The target was RutB, a peroxyureidoacrylate/ureidoacrylate amidohydrolase from Actinomycetes. Its binding site combined a pocket lined with aromatic side chains and a rim of helices and loops.

Target sequence: MRTALVAVDLQNDFCTGPVAAARPGGPAALARVVANTARAVGLAREAGVEVVFVRFAGDLAFQRPSWRRRDRLLGKRPKCLSGTWGAEFRGVAPADGERVFTKRACFDAFLAHGFGGYLRRRRIGHLVFAGVYADVCVDSTARTAFQKGFHVTVLTDCTTALHRSDDETVRFMKVVYGARTATHDQPASWAHFAGEEDEWTSRPEASKAESAGRR

Starting minibinder, 63 residues: MKKSLTEISKSLDLEEFKKLLREVFKEYYEQSGNKISGKIIEKLFEQAVEAFKNGKIESYFSY

A model of the two together, with the target as the first chain:
């Protein structure tokens, strides 16, 4: 079983400017998250841990009717528009060969074309989450990952919540979907999932047959 | 800094909010290295002012 560090939505429109100013701790908190994540990415590369980037694209052309209705009713405007500085990565960017998956006006990276298939093909069964926002896109993706049979670790110094407190969000992740927590500077605690040799599948019948066959 | 723009905006009148917002957008413009045009910044500022008038700052500055 392999591990991937998944860096979520570390883009200018989320990590600086008015969105960053709108959450507790403001731009300084986001600057710390970005800096810690850049260090985590460097450590992952040194340890041979897969690094995967996920980005948000809020273009009108990607918005489904429910997204458009919500935006109209709540007075929202699109963020991370394609081709803008706001959509560009901030503080850490993919190296050659590292995959980038685009969420088209959605929260969950498993809705991004090719994300789930890539993880399966690479035999990745442990996801280590960094990036923003802990209570929105990170939470949405991590919850789906747990339900699909992935082990989940959250780097608590590499994420922050937008609407909820960080402590409440992390507690929810641990209690509800068994997320492990670590800090970026201790790669021995997150770079591998100790004790797991088997590949996990999303189908209960296949998973049960694999367990029986291993005996 | 403990209080967010969203929290502070609840205790401000419109002109106080605009002053704070100008500082936020000035820093944003500078951090972009001028890749965001001044015309776009002005439009974003006006939209945020409208969100304030309608009580929608939290939703406006979110996904």
């Amino acid at each position: 079983m392999r591990t991937a560090l998944v860096a979520v939505d570390l883009q200018n429109d989320f990590c600086t400017g008015p969105v960053a100013a709108a959450r507790p701790g403001g731009p300084a908190a986001l600057a710390r998250v970005v800096a810690n994540t850049a260090r985590a990415v460097g450590l992952a590369r040194e340890a041979g841990v897969e690094v995967v980037f996920v980005r948000f694209a809020g273009d009108l052309a990607f918005q489904r009717p429910s997204w458009r209705r919500r935006d109209r009713l709540l007075g929202k405007r699109p963020k991370c528009l394609s081709g803008t500085w706001g959509a560009e990565f901030r503080g850490v960017a993919p190296a050659d060969g590292e995959r980038v998956f685009t969420k088209r006006a959605c929260f969950d990276a498993f809705l991004a074309h090719g994300f789930g298939g890539y993880l399966r093909r690479r035999r990745i069964g442990h996801l280590v989450f960094a990036g923003v926002y802990a209570d929105v896109c990170v939470d949405s993706t991590a919850r789906t990952a747990f339900q699909k049979g992935f082990h989940v670790t959250v780097l608590t110094d590499c994420t922050t919540a937008l609407h909820r407190s960080d402590d409440e969000t992390v507690r929810f992740m641990k209690v509800v979907y068994g997320a492990r927590t670590a800090t970026h500077d201790q790669p021995a605690s997150w770079a591998h999932f100790a004790g797991e040799e088997d590949e996990w599948t999303s189908r209960p019948e296949a998973s049960k047959a694999e367990s029986a066959g291993r005996r | 800094m403990k209080k967010s723009l969203t929290e502070i905006s609840k205790s401000l009148d419109l002109e106080e909010f605009k002053k704070l917002l100008r500082e936020v957008f000035k820093e944003y413009y500078e951090q972009s290295g001028n890749k965001i045009s001044g015309k776009i910044i002005e439009k974003l500022f006006e939209q945020a002012v409208e969100a304030f008038k309608n009580g929608k700052i939290e939703s406006y500055f979110s996904y």

The binder's N-terminal end lay along target A21 to P24, and its second helix crossed target P18 and W85. Its fourth helix met the stretch from target L73 to K79, while its last residue, Y63, reached into the pocket.

All structures and changes in binding described here were computed, not measured in a laboratory. Each design was made from the best one so far, called the working design, and compared with it. Substitutions always refer to the binder.

## Design 1: L44Q

Binder L44, in the third helix, rested against target R77. With glutamine in its place, the design scored level with the starting sequence and was not kept. Q44 still leaned on R77, suggesting that this contact did not need a purely hydrophobic side chain.

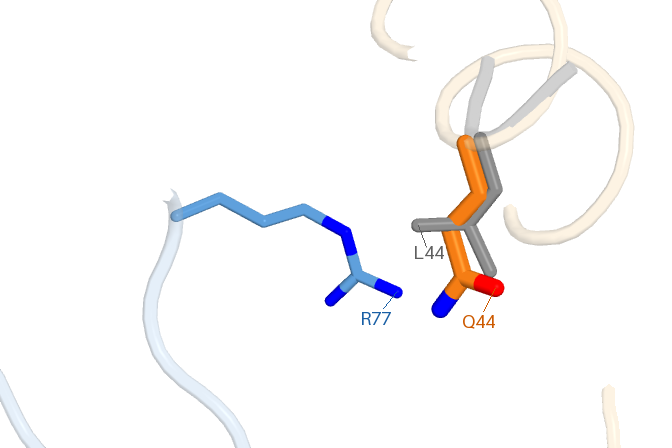
L44Q beside target R77, with the old side chain in gray, the new one in orange and target residues in blue. The close-ups each come from a single predicted structure, whose polar contacts are dashed; the discussion ignores those that don't recur across predictions.

## Design 2: L5K/E58V

In the first helix, binder L5 touched target A21 and shared a backbone hydrogen bond with it. Binder E58, in the fourth, hydrogen bonded to target H163. The pair of substitutions scored far below the working design.

The binder could not be placed reliably, so its new contacts were unknown. A charge beside a small nonpolar residue may have been costly, as may a valine side chain unable to bond to histidine.

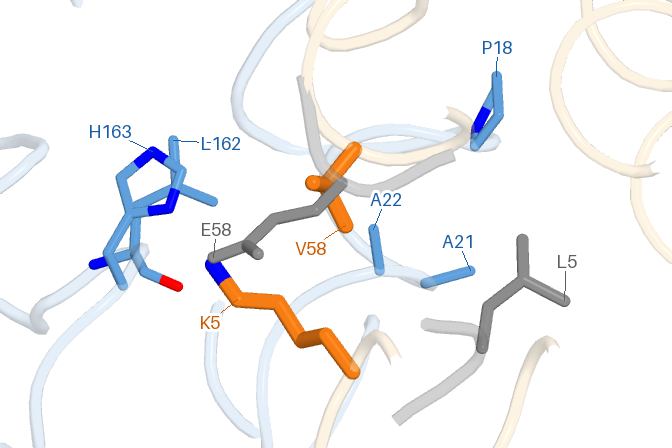
L5K/E58V overlaid on the working design's pose, with target P18, A21, A22, L162 and H163.

## Design 3: K2R/V24I/S32T

Binder K2, in the N-terminal loop, grazed target P24. On the second helix, V24 lay against target P18 and A21, and S32 against target W85. This design was a much poorer predicted binder.

R2 met target G25 and T32 stayed on W85, but I24 lost P18. Binder L5 also shifted from target A21 to A22, and binder S4 lost its hydrogen bond. The extra bulk may have nudged the helix out of a close fit, though no substitution was tested alone.

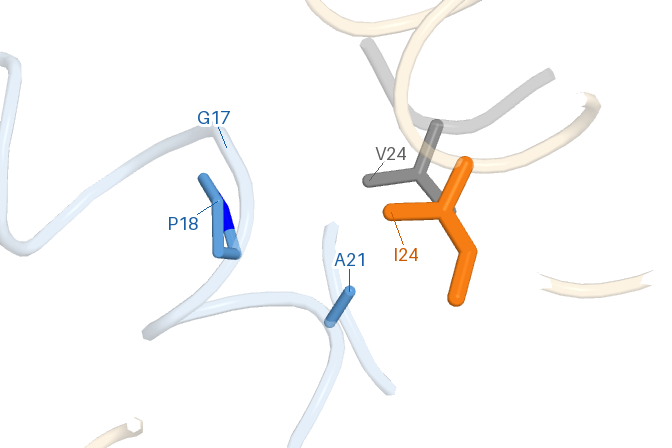
V24I with target G17, P18 and A21.

## Design 4: Q47M/E58R

Binder Q47, in the third helix, only brushed target R77, while E58 bonded to target H163. Replacing both put the design far below the working design.

M47 settled against R77, and R58 bonded to the backbone of target L162 and H163. Elsewhere, binder S62 gained contacts, but S59 lost its bond to target L74 and K35 its salt bridge to target E88. The long, positive arginine may have disturbed the fourth helix beside an already basic surface.

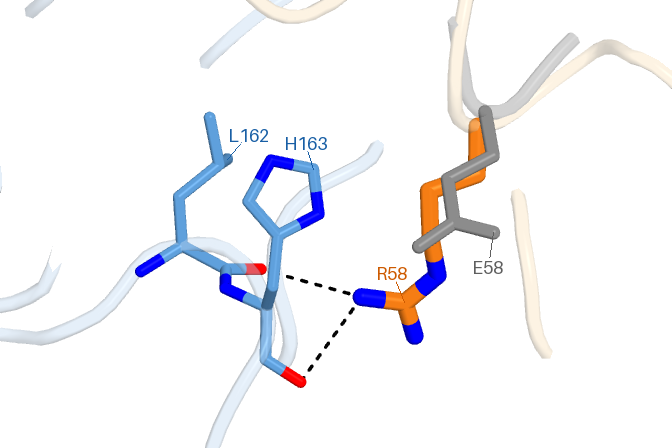
E58R with target L162 and H163.

## Design 5: K2Y/V24Y

Tyrosines replaced binder K2, at the edge of target P24, and V24, which sat on target P18 and A21. Predicted binding hardly changed, and the working design stayed.

Y2 spread over target G25, G26 and P27, whereas Y24 kept A21 but gave up P18. A gain at one position may have offset a loss at the other.

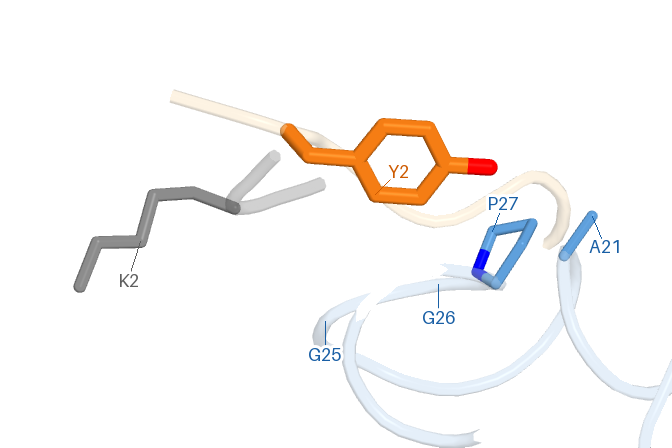
K2Y with target A21, G25, G26 and P27.

## Design 6: L5I/F25L/S32A

Binder L5, F25 and S32 contacted target A21, P18 and W85, respectively. The triple substitution scored below the working design.

All three replacements kept those partners, and hydrogen bonds appeared to target G25 and R90. However, binder V24 came away from P18, and E58 no longer nestled against target H163. Aromatic rings stack well on proline, so losing the ring at position 25 was one plausible cost.

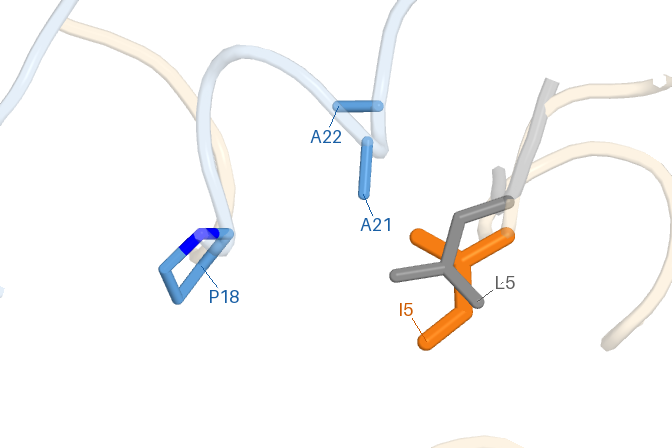
L5I with target P18, A21 and A22.

## Design 7: S4G

Binder S4, just before the first helix, hydrogen bonded to the backbone of target A22 and touched target R23 and P24. Glycine made a better predicted binder, and S4G entered the working design.

G4 itself only skimmed the target. Its neighbor L5 lost its nonpolar contact with target A21 but gained a backbone hydrogen bond to A22. Glycine has no side chain and allows unusual backbone angles, which probably let the two main chains pair more closely.

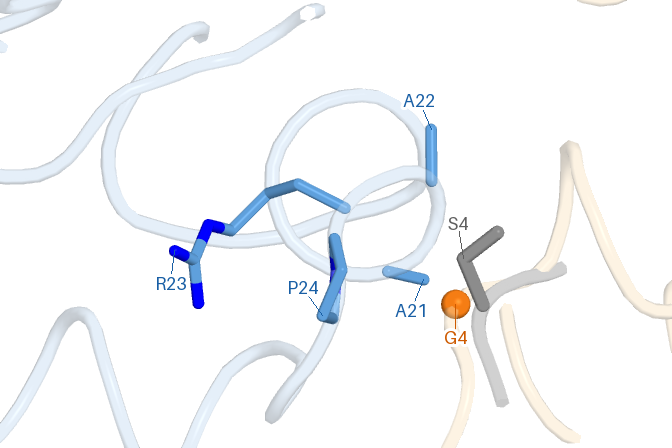
S4G with target A21, A22, R23 and P24.

## Design 8: T6V/E42K/Q47E

Binder T6, in the first helix, now shared a backbone hydrogen bond with target A22. In the third helix, E42 had no lasting partner and Q47 was just within reach of target R77. The design scored about even with the working design and was set aside.

V6 kept the backbone bond and added a nonpolar contact with A22, E47 formed a salt bridge with R77, and K42 stayed clear. Exposed salt bridges often contribute little because water competes for both charges, though opposing effects could also have canceled.

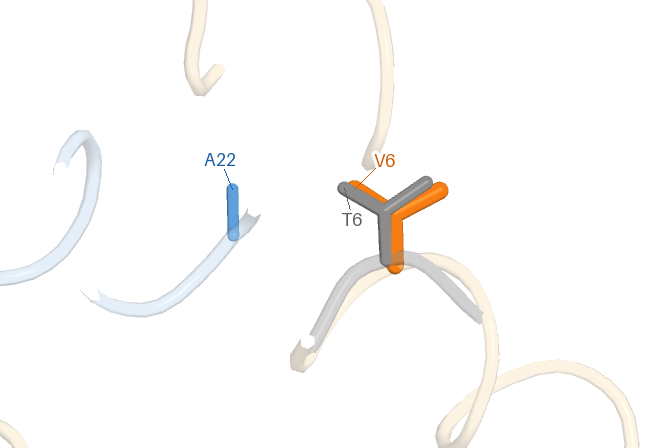
T6V with target A22.

## Design 9: G4M/Y28H/K56M

Binder G4 lay lightly along target A21 to P24. Y28, in the second helix, bonded to target D13 and fitted among target T16, G17, P18 and W85. K56, in the fourth, bonded to the backbone of target L73 and touched L74. The result was a far poorer predicted binder.

No dependable arrangement of the complex emerged. Methionine may have crowded position 4, histidine was probably too short to replace the tyrosine, and M56 lacked lysine's hydrogen bond donor. Any of these could have mattered.

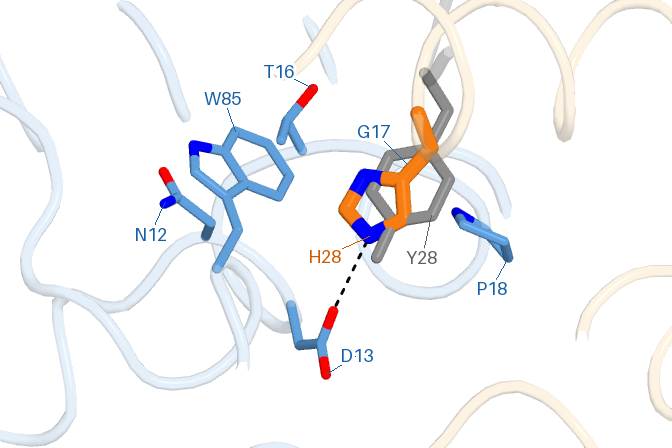
Y28H with target N12, D13, T16, G17, P18 and W85.

## Design 10: T6W/Q47D/S62Q

Binder T6 paired with the backbone of target A22, and Q47 grazed target R77. S62, in the C-terminal tail, hydrogen bonded to target K79 and H163. Together the substitutions scored far below the working design.

The binder's position was too uncertain for contacts to be read. Both T6 and S62 sat where the binder's backbone met the target, so larger side chains may not have fitted.

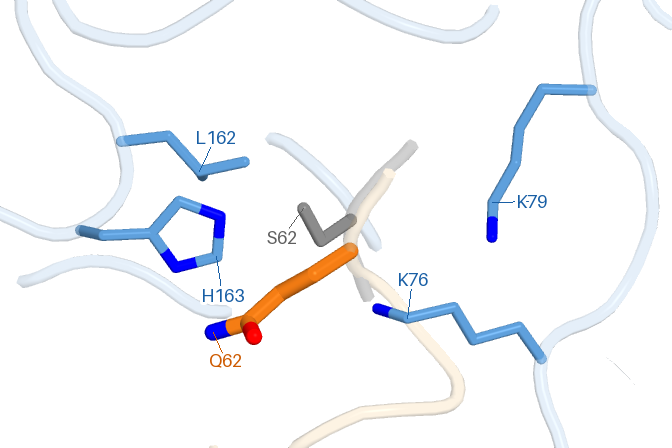
S62Q with target K76, K79, L162 and H163.

## Design 11: K35Y

Binder K35, in the loop after the second helix, lay across target W85. Tyrosine here was enough to make a much poorer predicted binder.

Y35 still touched W85, so the contacts did not explain the drop. The positive charge may have mattered: lysine can interact favorably with a tryptophan ring, and in the starting design it had also formed a salt bridge with target E88.

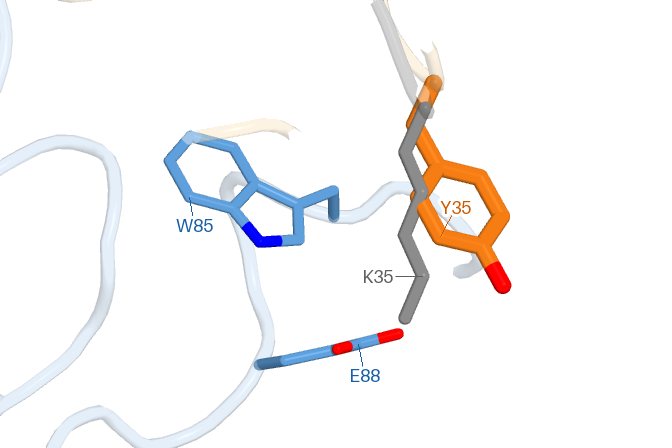
K35Y with target W85 and E88.

## Design 12: Q31E

Binder Q31, in the second helix, rested on target T16. The glutamate version scored on a par with the working design and was not carried forward.

E31 kept T16, reached target W85 and formed a salt bridge with target R90. The cost of drawing a charged group partly out of water may have absorbed the benefit.

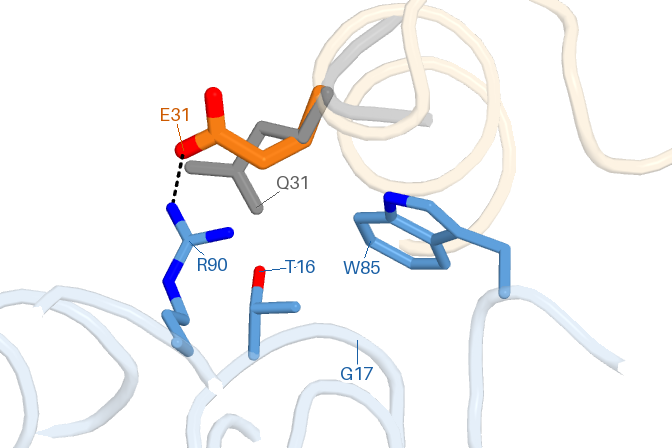
Q31E with target T16, G17, W85 and R90.

## Design 13: G4K

Lysine replaced binder G4, which made only glancing contact with target A21 to P24. This design fell far below the working design.

K4 touched target R23 and P24 and bonded to the backbone of target H163. Meanwhile, binder L5 and T6 both lost their backbone bonds to target A22, and V24 left target P18. The main-chain pairing was apparently worth more than the new side-chain contacts.

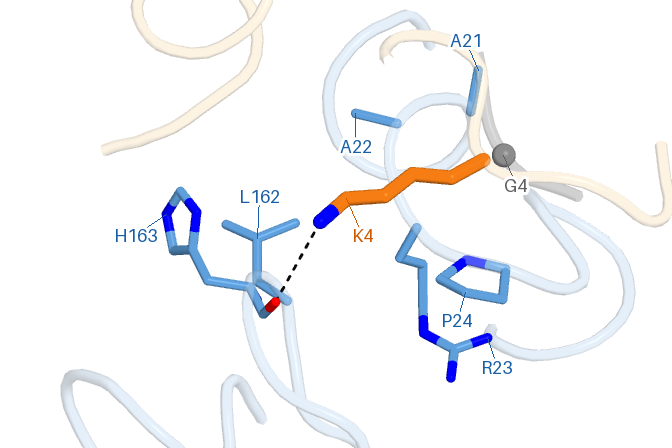
G4K with target A21 to P24, L162 and H163.

## Design 14: Y63H

Binder Y63 filled the pocket formed by target F14, F56, F107, Y133, V136 and C137. Its side chain hydrogen bonded to target D9 and to the backbone of V132 and Y133. With histidine there, the design was a far poorer predicted binder.

H63 kept most of the pocket contacts and added target W67, but those side-chain hydrogen bonds disappeared. The smaller ring probably could not reach the polar groups that the tyrosine hydroxyl had satisfied.

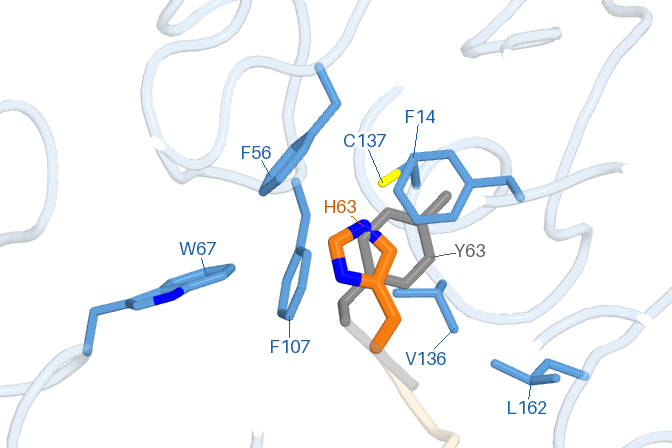
Y63H with target F14, F56, W67, F107, V136, C137 and L162.

## Design 15: G4S/E23A

Binder G4 skirted target A21 to P24, while E23, in the second helix, made no consistent contact. Changing both gave a design that scored far below the working design.

S4 touched target P24, A23 remained off the interface, and binder T6 lost its backbone bond to target A22. This agreed with the earlier preference for glycine, although E23A may have added to the loss.

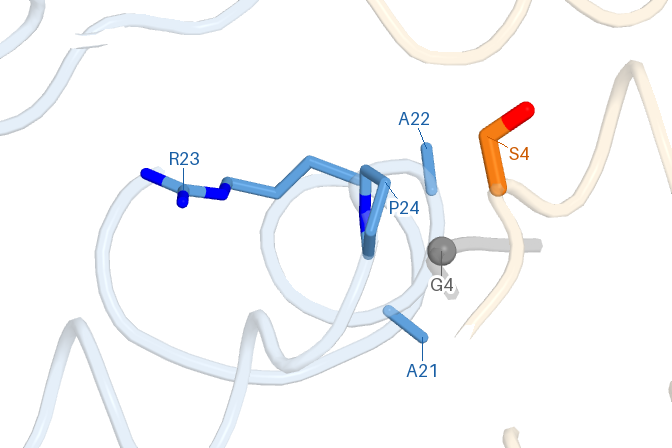
G4S with target A21, A22, R23 and P24.

## Design 16: T6V/F25Y

Binder T6 held target A22 through its backbone, and F25 lay on target P18. The combination scored above the working design, and both substitutions were carried forward alongside S4G.

V6 kept the backbone bond and fitted against A22, a good nonpolar match. Y25 stayed on P18, and binder Q31 gained a hydrogen bond to target R90. T6V had brought no net gain in design 8, hinting at a role for F25Y, but its different companions there left the credit uncertain.

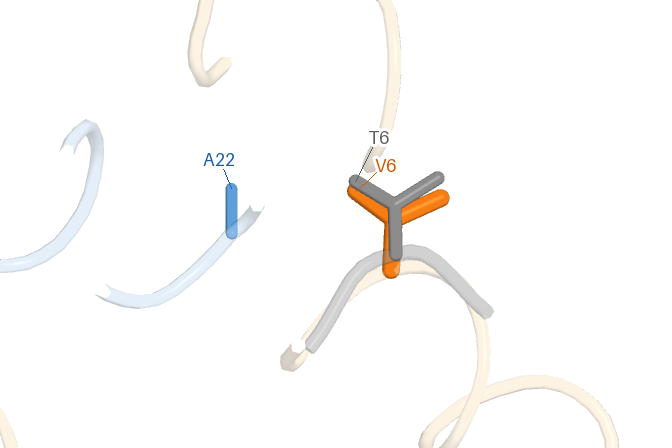
T6V beside target A22.

## Design 17: K2E/I40E/L44Q

Binder K2 made faint contact with target P24 and G25. In the third helix, neither I40 nor, by this stage, L44 touched the target consistently. The new sequence was a better predicted binder and became the working design.

E2 formed a backbone hydrogen bond with G25, Q44 bonded to and lay against target R77, and E40 had no regular partner. The added negative charge may have suited a site rich in arginine and lysine. L44Q alone had made no clear difference in design 1, so any benefit from it probably depended on the other changes.

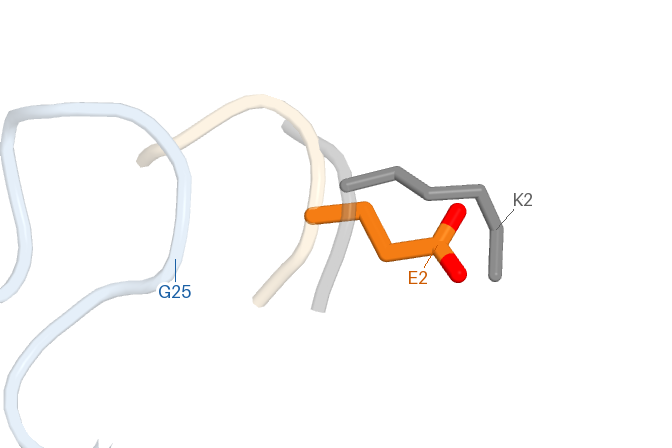
K2E with target G25.

## Design 18: L5F/V24M/F61I

Binder L5 paired with the backbone of target A21 and A22. V24 touched target P18 and A21, and F61, in the tail, touched P18 and A22. These hydrophobic exchanges scored far below the working design.

M24 and I61 kept their partners, but F5 held only A21. Binder V6 also lost its backbone bond to A22, and Q44 its hydrogen bond to target R77. The altered shapes may have pried the N-terminal segment out of register, with no single substitution clearly responsible.

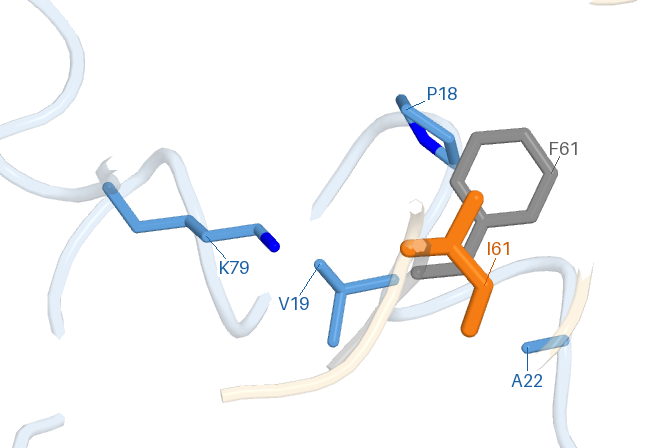
F61I with target P18, V19, A22 and K79.

## The final design and what the predictions favored

Design 17 was the best overall. It carried K2E/S4G/T6V/F25Y/I40E/L44Q, scored far above the starting design and had a confidently predicted interface.

Final sequence: MEKGLVEISKSLDLEEFKKLLREVYKEYYEQSGNKISGKEIEKQFEQAVEAFKNGKIESYFSY

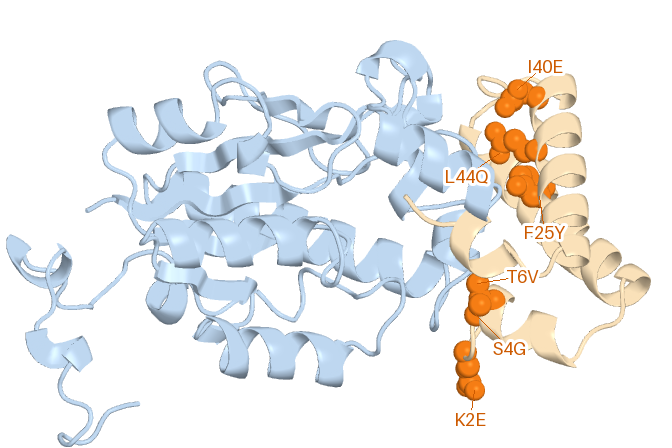
The final complex, with the target in pale blue, the binder in pale orange and side chains that differ from the start as orange spheres.

The predictions favored a tyrosine at binder position 63, with its ring in the aromatic pocket and its hydroxyl reaching target D9 and the nearby backbone. They also favored glycine at position 4, with L5 and V6 pairing their backbones with target A21 and A22. Around target P18 and W85, the best design used a compact V24, aromatic rings at 25, 28 and 61, and lysine at 35. Polar binder residues Q44, K56, E58 and S62 supplied hydrogen bonds along the rim. Single substitutions supported the choices at 4, 35 and 63, while the others rested on modelled contacts and combined changes.

The changes to avoid were a side chain at position 4, histidine at 63 and tyrosine at 35, and, less certainly, replacing Y28, E58 or S62. Extra salt bridges to target R77 or R90 brought no clear predicted gain, and new side-chain contacts did not make up for lost backbone pairing with target A22.